The target is the bacillithiol system redox-active protein YtxJ from Bacteroidota.

Target sequence: MNWKHLTTLDELEQAREQSFNHPVLFFKHSTTCSISRTALDRLERNWATGQVPDLEAFFIDLKRFRDVSNAVAEQMGVAHESPQAIVIQQGKVVYHASHFSIDWSDLLRAARTGVKN

Starting nanobody sequence: QVQLQESGGGLVQAGGSLRLSCAASGRTSSLYIVGWFRQAPGKEREFVATVNWRGGSTVYADFVKGRFTLSRDNAKNMVYLQMNSLKPEDTAVYYCGALILVDPDDPDDLDVYWGQGTQVTVSS

Modelled complex:
């Protein structure tokens, strides 16, 4: 799995524009949080072994790029948490979950249908 | 540190009900999110339901929506999972999990604790 790292607001805007071509995943990671590492590892394993739609994945190191992380919360209307997964399609949030509730099957279904569960 | 102890598992026929309990002890003032997970043989542990300890909001996995209800008793540091309309596919070890604030001034600095699990078996 090849994460694209978001480090600037321009990169965030470009990623958001891509959501009109295919679903886009934003993953907020805290490098000091053990469950953030676990959630990331689970996503990577499922990505490698499952059938994946045309989903583009973006990674945000929220400790280093706080402005990008805050902009995601403001623009997507999803309160900040970490770890957090947000999927958008056509500029609209179709899935979001945080901490323990991040679920690959729910994420994948939302990305395929464009309908929030 | 926080310790979690599950109880209430057992054998039940399809269509039946069980109520699981999770007792939290230790540094319970640091509880942030508490919830239930399950793991069937040969599968990864999966999210079932969680509650935000301060605000009381709950989140359920799509597969259990409508059949399971999570509740809590903050005074006793207890979390419950009422499981109704049980199906054989609900057979798993059920774990209580808790997310703890390591530093109360940094909500992005979290750690996780797990219970030992309780077996739920649903026969057809």
């Amino acid at each position: 799995m090849n994460w694209k790292h978001l480090t600037t607001l321009d990169e965030l805007e470009q990623a958001r524009e891509q959501s009109f071509n295919h679903p886009v995943l934003f993953f907020k990671h805290s490098t000091t949080c053990s469950i953030s590492r676990t959630a990331l590892d689970r996503l990577e394993r499922n990505w490698a072994t499952g059938q994946v739609p045309d989903l583009e994945a973006f990674f945000i190191d929220l400790k280093r790029f706080r402005d990008v992380s805050n902009a995601v919360a403001e623009q997507m209307g999803v309160a900040h948490e970490s770890p957090q997964a947000i999927v958008i399609q056509q500029g609209k949030v179709v899935y979001h979950a945080s901490h323990f509730s991040i679920d690959w099957s729910d994420l994948l279904r939302a990305a395929r249908t464009g309908v929030k569960n | 540190q926080v310790q979690l102890q599950e109880s209430g598992g057992g054998l039940v026929q399809a269509g039946g009900s069980l109520r699981l309990s999770c007792a939290a002890s230790g540094r319970t003032s640091s509880l942030y999110i508490v919830g239930w997970f399950r793991q069937a043989p040969g599968k990864e542990r999966e999210f079932v339901a969680t509650v935000n300890w301060r605000g009381g909001s709950t989140v359920y996995a799509d597969f259990v929506k409508g059949r399971f209800t999570l509740s809590r008793d903050n005074a006793k540091n207890m979390v419950y999972l009422q499981m109704n309309s049980l199906k054989p596919e609900d057979t798993a070890v059920y774990y209580c999990g808790a997310l703890i604030l390591v530093d109360p001034d940094d909500p992005d600095d979290l750690d996780v604790y797990w219970g030992q699990g309780t077996q739920v078996t649903v026969s057809s």

All structures and binding changes here are computed predictions, not laboratory measurements.

## Val59 and Asp109

The variant with isoleucine in place of the binder's Val59 and glutamate in place of its Asp109 is set against the starting design, our reference, and its predicted binding is about the same. Before and after, CDR2 position 59 only grazes target Ser101, and CDR3 position 109 only grazes target Thr32, so slightly longer side chains seem to add little. Binder Asp108 loses a backbone hydrogen bond to target Ser30. Neither change is kept.

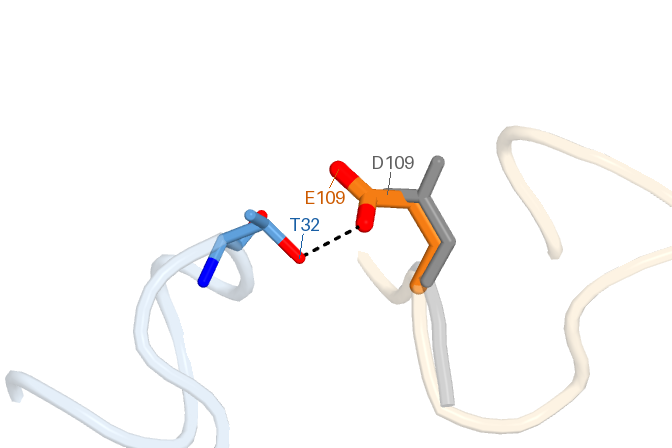
Glutamate in place of Asp109 beside target Thr32, with the old side chain gray, the new one orange and the target blue. Here and below, any dashes link polar atoms that lie close in one sampled model; some don't hold up in repeat predictions, and the text doesn't count them.

## Leu99 and Asp108

With threonine in place of Leu99 and histidine in place of Asp108, both in CDR3, the binder's predicted affinity falls. Leu99 rests against target Ile35, His99 and Phe100. Asp108 makes a salt bridge with target Arg66 and hydrogen bonds with target Ser30, His80 and Ser82. The variant cannot be placed reliably, and either the lost hydrophobic bulk or the lost charge could be responsible. The reference stands.

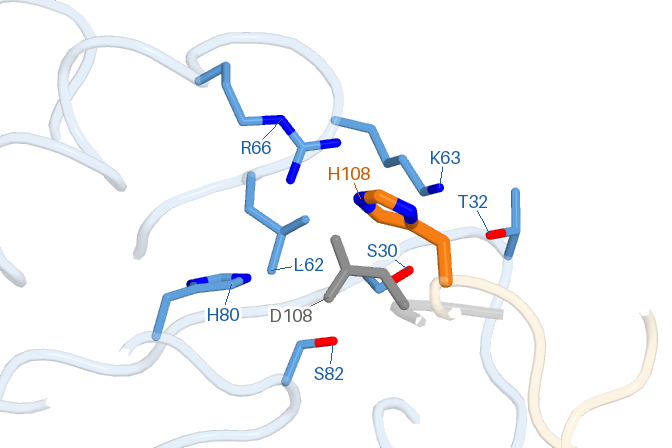
Histidine in place of Asp108, overlaid on the reference pose near target Arg66, His80 and Ser82.

## Asp109

Carrying serine in place of Asp109, the binder is predicted to attach more firmly. Serine, like aspartate, only brushes target Thr32, so the local contact does not explain the gain. Elsewhere, binder Tyr32 gains a hydrogen bond to target Glu81, while binder Asp108 loses its backbone bond to target Ser30. Removing a charge may ease repulsion within this very acidic loop. This variant becomes the reference.

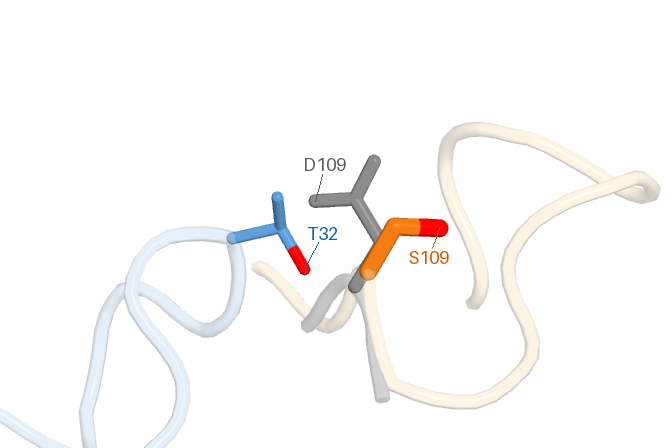
Serine in place of Asp109, beside target Thr32.

## Leu99

All told, the variant with serine in place of the binder's Leu99 is predicted to bind more weakly. Leucine spans target Ile35, His99 and Phe100, whereas serine reaches only Phe100. A small polar group probably leaves this largely hydrophobic patch poorly covered, and leucine stays.

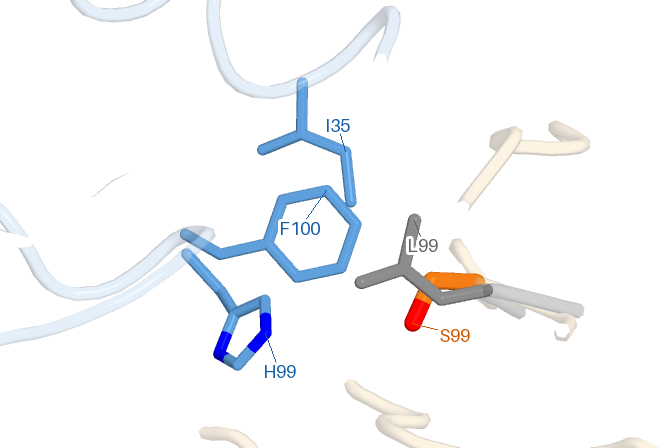
Serine in place of Leu99, with target Ile35, His99 and Phe100.

## Leu99 again

Put simply, threonine in place of Leu99 is expected to make the binder stick less tightly. Threonine keeps target Ile35 and Phe100 but loses His99, and a new contact between binder Leu110 and target Ile35 does not make up the difference. As with serine, the position seems to need leucine's reach and nonpolar surface, so the change is dropped.

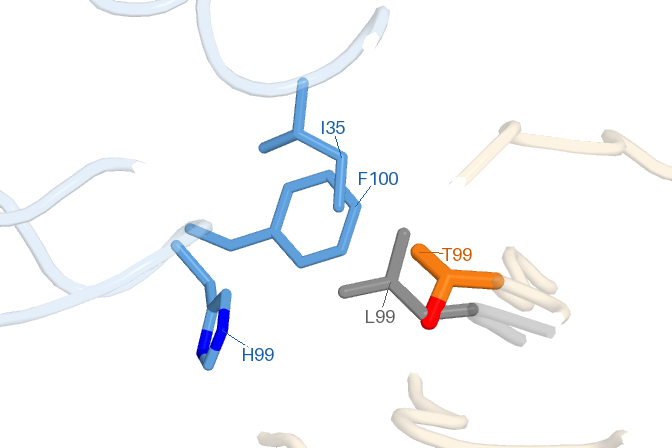
Threonine in place of Leu99, with target Ile35, His99 and Phe100.

## Ile100

Set against the reference, the variant with leucine in place of the binder's Ile100 is indistinguishable in predicted binding. Neither side chain makes a lasting contact with the target from this CDR3 position, which presumably explains why the two isomers serve equally well. Isoleucine is retained.

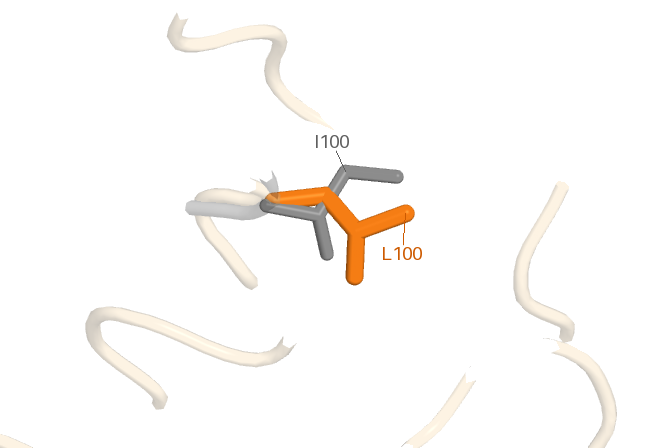
Leucine in place of Ile100, with no target residue near enough to draw.

## Asp108

With threonine in place of Asp108, the binder's computed affinity falls sharply. In the reference, the aspartate lies against target Leu62 and Ser82, pairs with Arg66, hydrogen-bonds to His80 and makes a backbone bond to Thr32. The variant has no dependable bound structure, but neutral threonine cannot form that salt bridge, a likely reason for the loss. Aspartate stays.

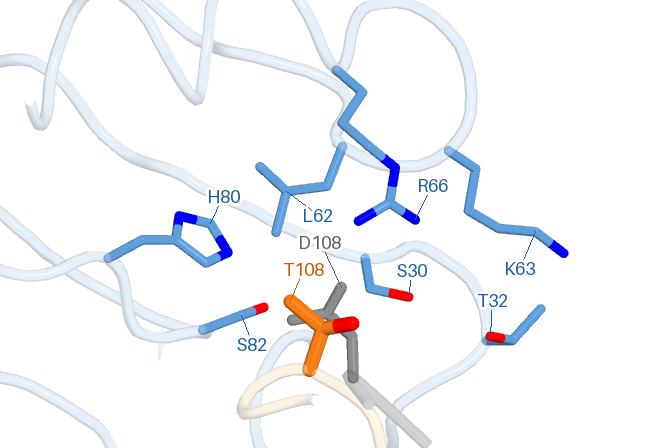
Threonine in place of Asp108, among target Thr32, Leu62, Arg66, His80 and Ser82.

## Tyr32

Carrying histidine in place of Tyr32 in CDR1, the binder is expected to attach about as firmly as before. Both side chains can donate a hydrogen bond, and histidine preserves the one to target Glu81. The salt bridge between binder Glu44 and target Arg42 disappears without evident net cost. The reference keeps tyrosine.

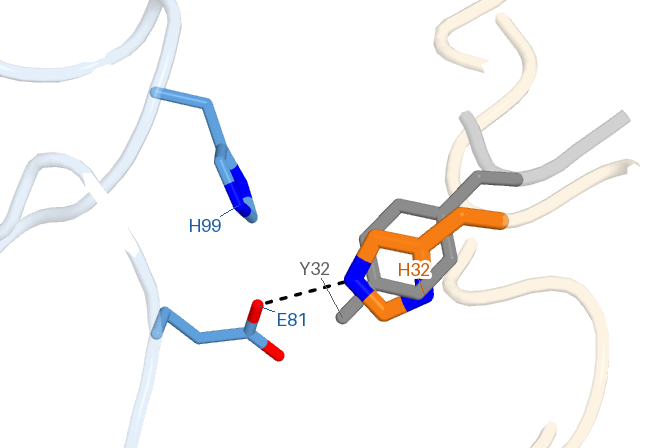
Histidine in place of Tyr32, near target Glu81 and His99.

## Val112

All told, the variant with phenylalanine in place of Val112 in CDR3 is predicted to bind far more weakly. Valine nestles against target Ile35 and Phe100 and makes a backbone hydrogen bond to target Ser34. No convincing complex emerges for the variant. Phenylalanine is suitably hydrophobic, so I suspect its ring is too large for the space. It is not kept.

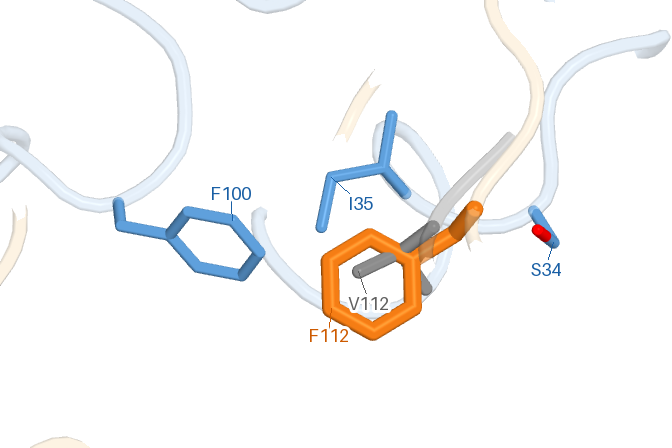
Phenylalanine in place of Val112, with target Ser34, Ile35 and Phe100.

## Leu99 and Asp111

Put simply, isoleucine in place of Leu99 together with phenylalanine in place of Asp111 is predicted to make the binder stick far less tightly. In the reference, Leu99 covers target Ile35, His99 and Phe100, and Asp111, also in CDR3, hydrogen-bonds to target Ser34. The variant's placement is too uncertain to read contacts from. Isoleucine branches closer to the backbone and phenylalanine has no polar side-chain group, so either might be at fault. Both are discarded.

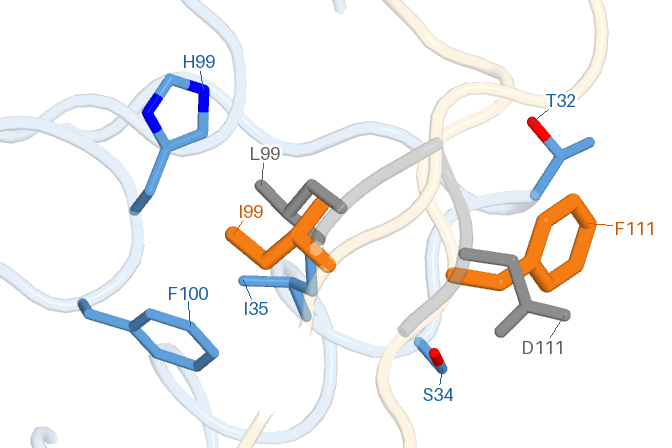
Isoleucine in place of Leu99 and phenylalanine in place of Asp111, near target Ser34, Ile35, His99 and Phe100.

## Val34 and Ser109

The variant with methionine in place of the binder's Val34 and aspartate in place of its Ser109 is set against the reference, and its computed binding is inferior. Position 34, in CDR1, has no consistent target contact either way. Asp109 now hydrogen-bonds to target Thr32, and binder Asp108 regains target Ser30, but binder Tyr32 loses target Glu81 and binder Val112 loses target Ile35. This fits the earlier preference for serine at 109, although methionine may contribute. The reference is unchanged.

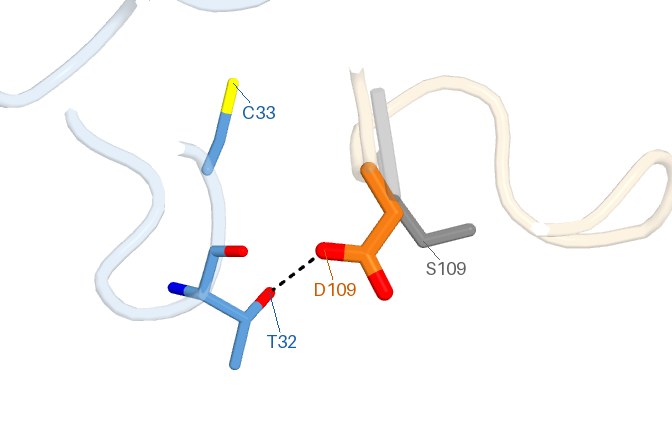
Aspartate in place of Ser109, beside target Thr32 and Cys33.

## Leu110

With proline in place of Leu110 in CDR3, the binder's modelled affinity falls. Leucine leans on target Cys33, and its main chain hydrogen-bonds with that of target Ser34. The variant does not settle into a reliable complex. Proline lacks an amide hydrogen and restricts the backbone, so it plausibly disrupts this pairing, and it is set aside.

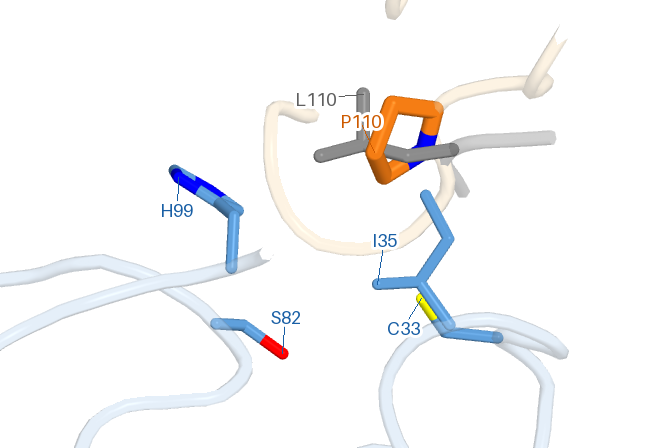
Proline in place of Leu110, with target Cys33, Ile35, Ser82 and His99.

## Val59 and Asp108

Carrying isoleucine in place of Val59 and tyrosine in place of Asp108, the binder is predicted to attach much less firmly. Its position on the target becomes uncertain. Val59 only skims target Ser101, and isoleucine there was tolerated in an earlier pair. Suspicion therefore falls on tyrosine, a bulky neutral ring where a carboxylate met target Arg66, though this variant does not isolate it. Neither change is kept.

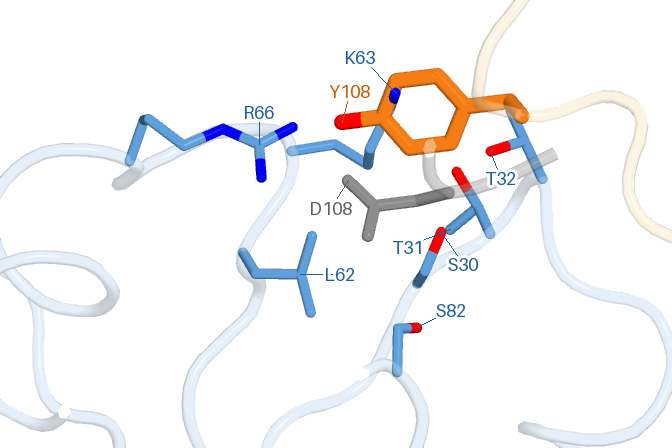
Tyrosine in place of Asp108, overlaid on the reference pose near target Leu62, Lys63, Arg66 and Ser82.

## Asn52 and Val112

All told, the variant with tyrosine in place of the binder's Asn52 and isoleucine in place of its Val112 is predicted to bind more strongly. Asn52, in CDR2, has no stable partner, whereas tyrosine reaches target Glu81 and His99 and hydrogen-bonds to the glutamate. Isoleucine keeps valine's contacts with target Ser34, Ile35 and Phe100, although binder Trp114 no longer touches that phenylalanine. The gain could come from the new aromatic contact, a snugger fit at 112, or both. The pair is carried into the new reference.

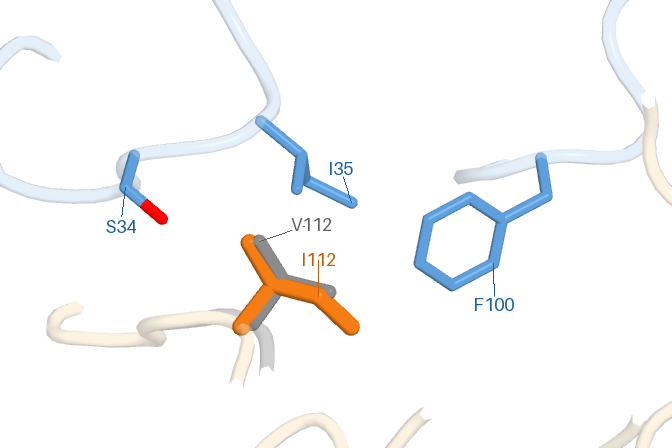
Isoleucine in place of Val112, with target Ser34, Ile35 and Phe100.

## Ser109 and Leu110

Put simply, aspartate in place of Ser109 with tyrosine in place of Leu110 is expected to make the binder stick much less tightly. Position 109 still hardly meets target Thr32. Tyrosine touches target Cys33, Ile35 and His99 and bonds to the backbone of target Ser82, but leucine's main-chain bonds with target Thr32 and Ser34 are gone. Binder Asp106 and Asp108 also lose bonds to Thr32, and binder Tyr32 shifts from target Glu81 to His99. The ring may lever the loop out of register, though aspartate at 109 was already unfavorable. The reference stands.

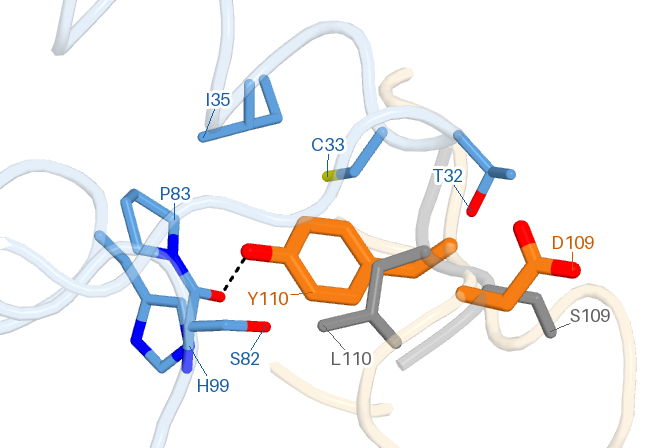
Tyrosine in place of Leu110 and aspartate in place of Ser109, near target Thr32, Cys33, Ile35, Ser82 and His99.

## Asp108 again

Set against the reference, the variant with alanine in place of the binder's Asp108 is far inferior in predicted binding. Alanine touches target Leu62 and Lys63 but gives up the salt bridge to Arg66 and the bonds to His80 and Thr32. Farther away, binder Glu44 loses target Arg42, and binder Tyr52 loses its hydrogen bond to target Glu81. Since alanine is unlikely to clash, the missing carboxylate is the probable cause. Aspartate stays.

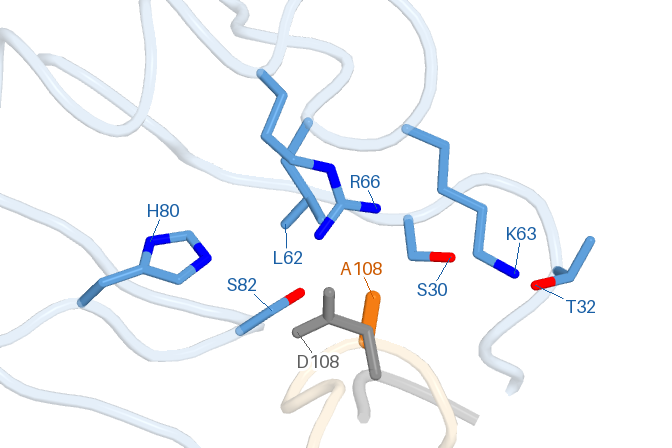
Alanine in place of Asp108, among target Leu62, Lys63, Arg66 and His80.

## Leu110 again

With lysine in place of Leu110, the binder's predicted affinity rises. Lysine preserves the main-chain bonds with target Thr32 and Ser34 and the contact with Cys33, and adds hydrogen bonds to target Ser82, including its backbone. Binder Asp108 gains bonds to target Ser30 and Ser82, while binder Tyr52 lets go of target Glu81 and binder Asp106 of target Thr32. Tyrosine at 110 also reached Ser82, so lysine's advantage may be a slender, flexible chain that gets there without disturbing the backbone pairing. This becomes the reference.

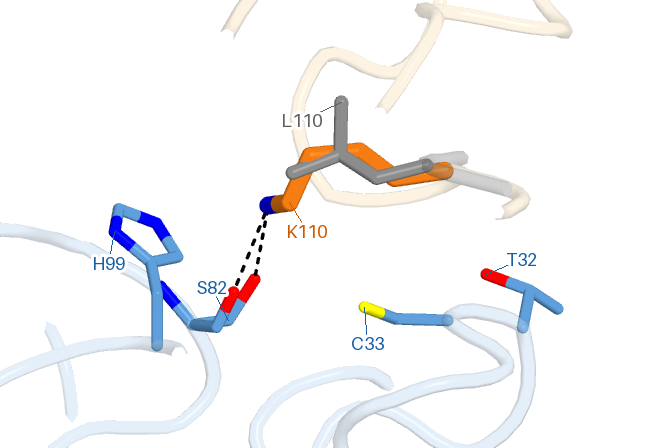
Lysine in place of Leu110, with target Thr32, Cys33, Ser82 and His99.

## Tyr52 and Asp108

Carrying asparagine in place of Tyr52 and glycine in place of Asp108, the binder is expected to attach far less firmly. The changes remove the ring resting on target His99 and the carboxylate held among target Arg66, His80 and Ser82, and no trustworthy complex results. Earlier variants suggest that losing Asp108 would suffice, but the two effects cannot be separated here. Both changes are dropped.

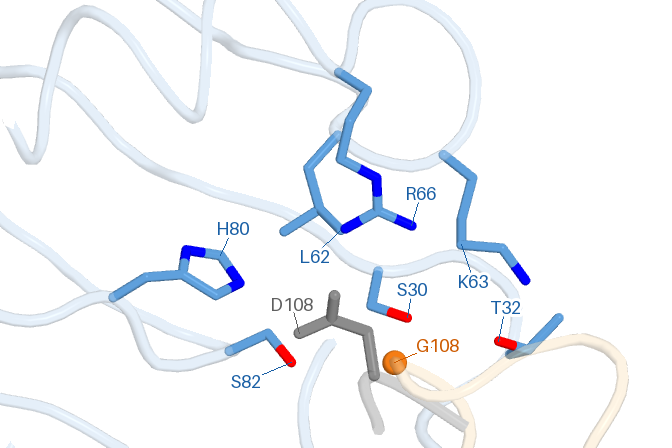
Glycine in place of Asp108, overlaid on the reference pose near target Arg66, His80 and Ser82.

## What the predictions favor

The best design has tyrosine in place of Asn52, serine in place of Asp109, lysine in place of Leu110 and isoleucine in place of Val112. It is predicted to bind far better than the starting nanobody, and its interface is modelled with confidence.

Final sequence: QVQLQESGGGLVQAGGSLRLSCAASGRTSSLYIVGWFRQAPGKEREFVATVYWRGGSTVYADFVKGRFTLSRDNAKNMVYLQMNSLKPEDTAVYYCGALILVDPDDPDSKDIYWGQGTQVTVSS

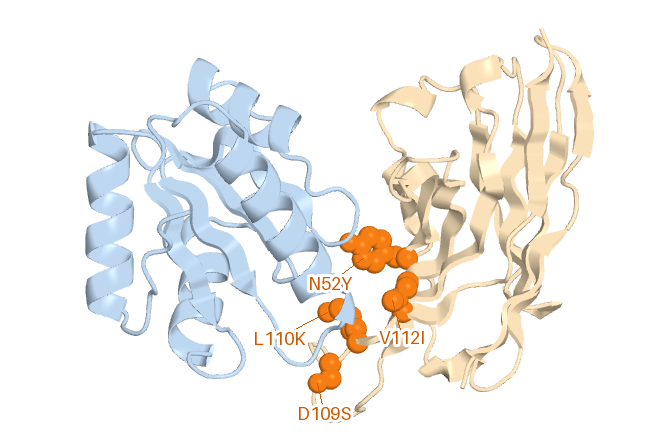
The final complex, with the target pale blue, the binder pale orange and the side chains that differ from the start as orange spheres.

The predictions favor a CDR3 that combines a polar anchor, backbone pairing and closely fitted hydrophobic groups. The anchor is aspartate at binder position 108, facing target Arg66, His80 and Ser82; every variant that replaces it fares worse. Neutral serine is preferred to aspartate at 109. Lysine suits 110, where it reaches target Ser82 while its main chain stays paired with target Thr32 and Ser34. Against the target's hydrophobic patch at Ile35 and Phe100, the favored binder residues are leucine at 99 and a modest aliphatic group at 112.

Outside CDR3, binder Phe37 and Phe47 cover target Phe100, and binder Glu44 pairs with target Arg42 and Arg45, though none of these was varied. Tyrosine or histidine at binder position 32 can supply the hydrogen bond to target Glu81. Binder Tyr52 adds a contact with target His99, but its predicted benefit is seen only alongside Ile112.

In the binder, the predictions argue against removing the carboxylate at 108, small polar residues at 99, proline at 110 and phenylalanine at 112. Aromatic rings at 110 and 111 are also suspect, although each was tried only with a second change.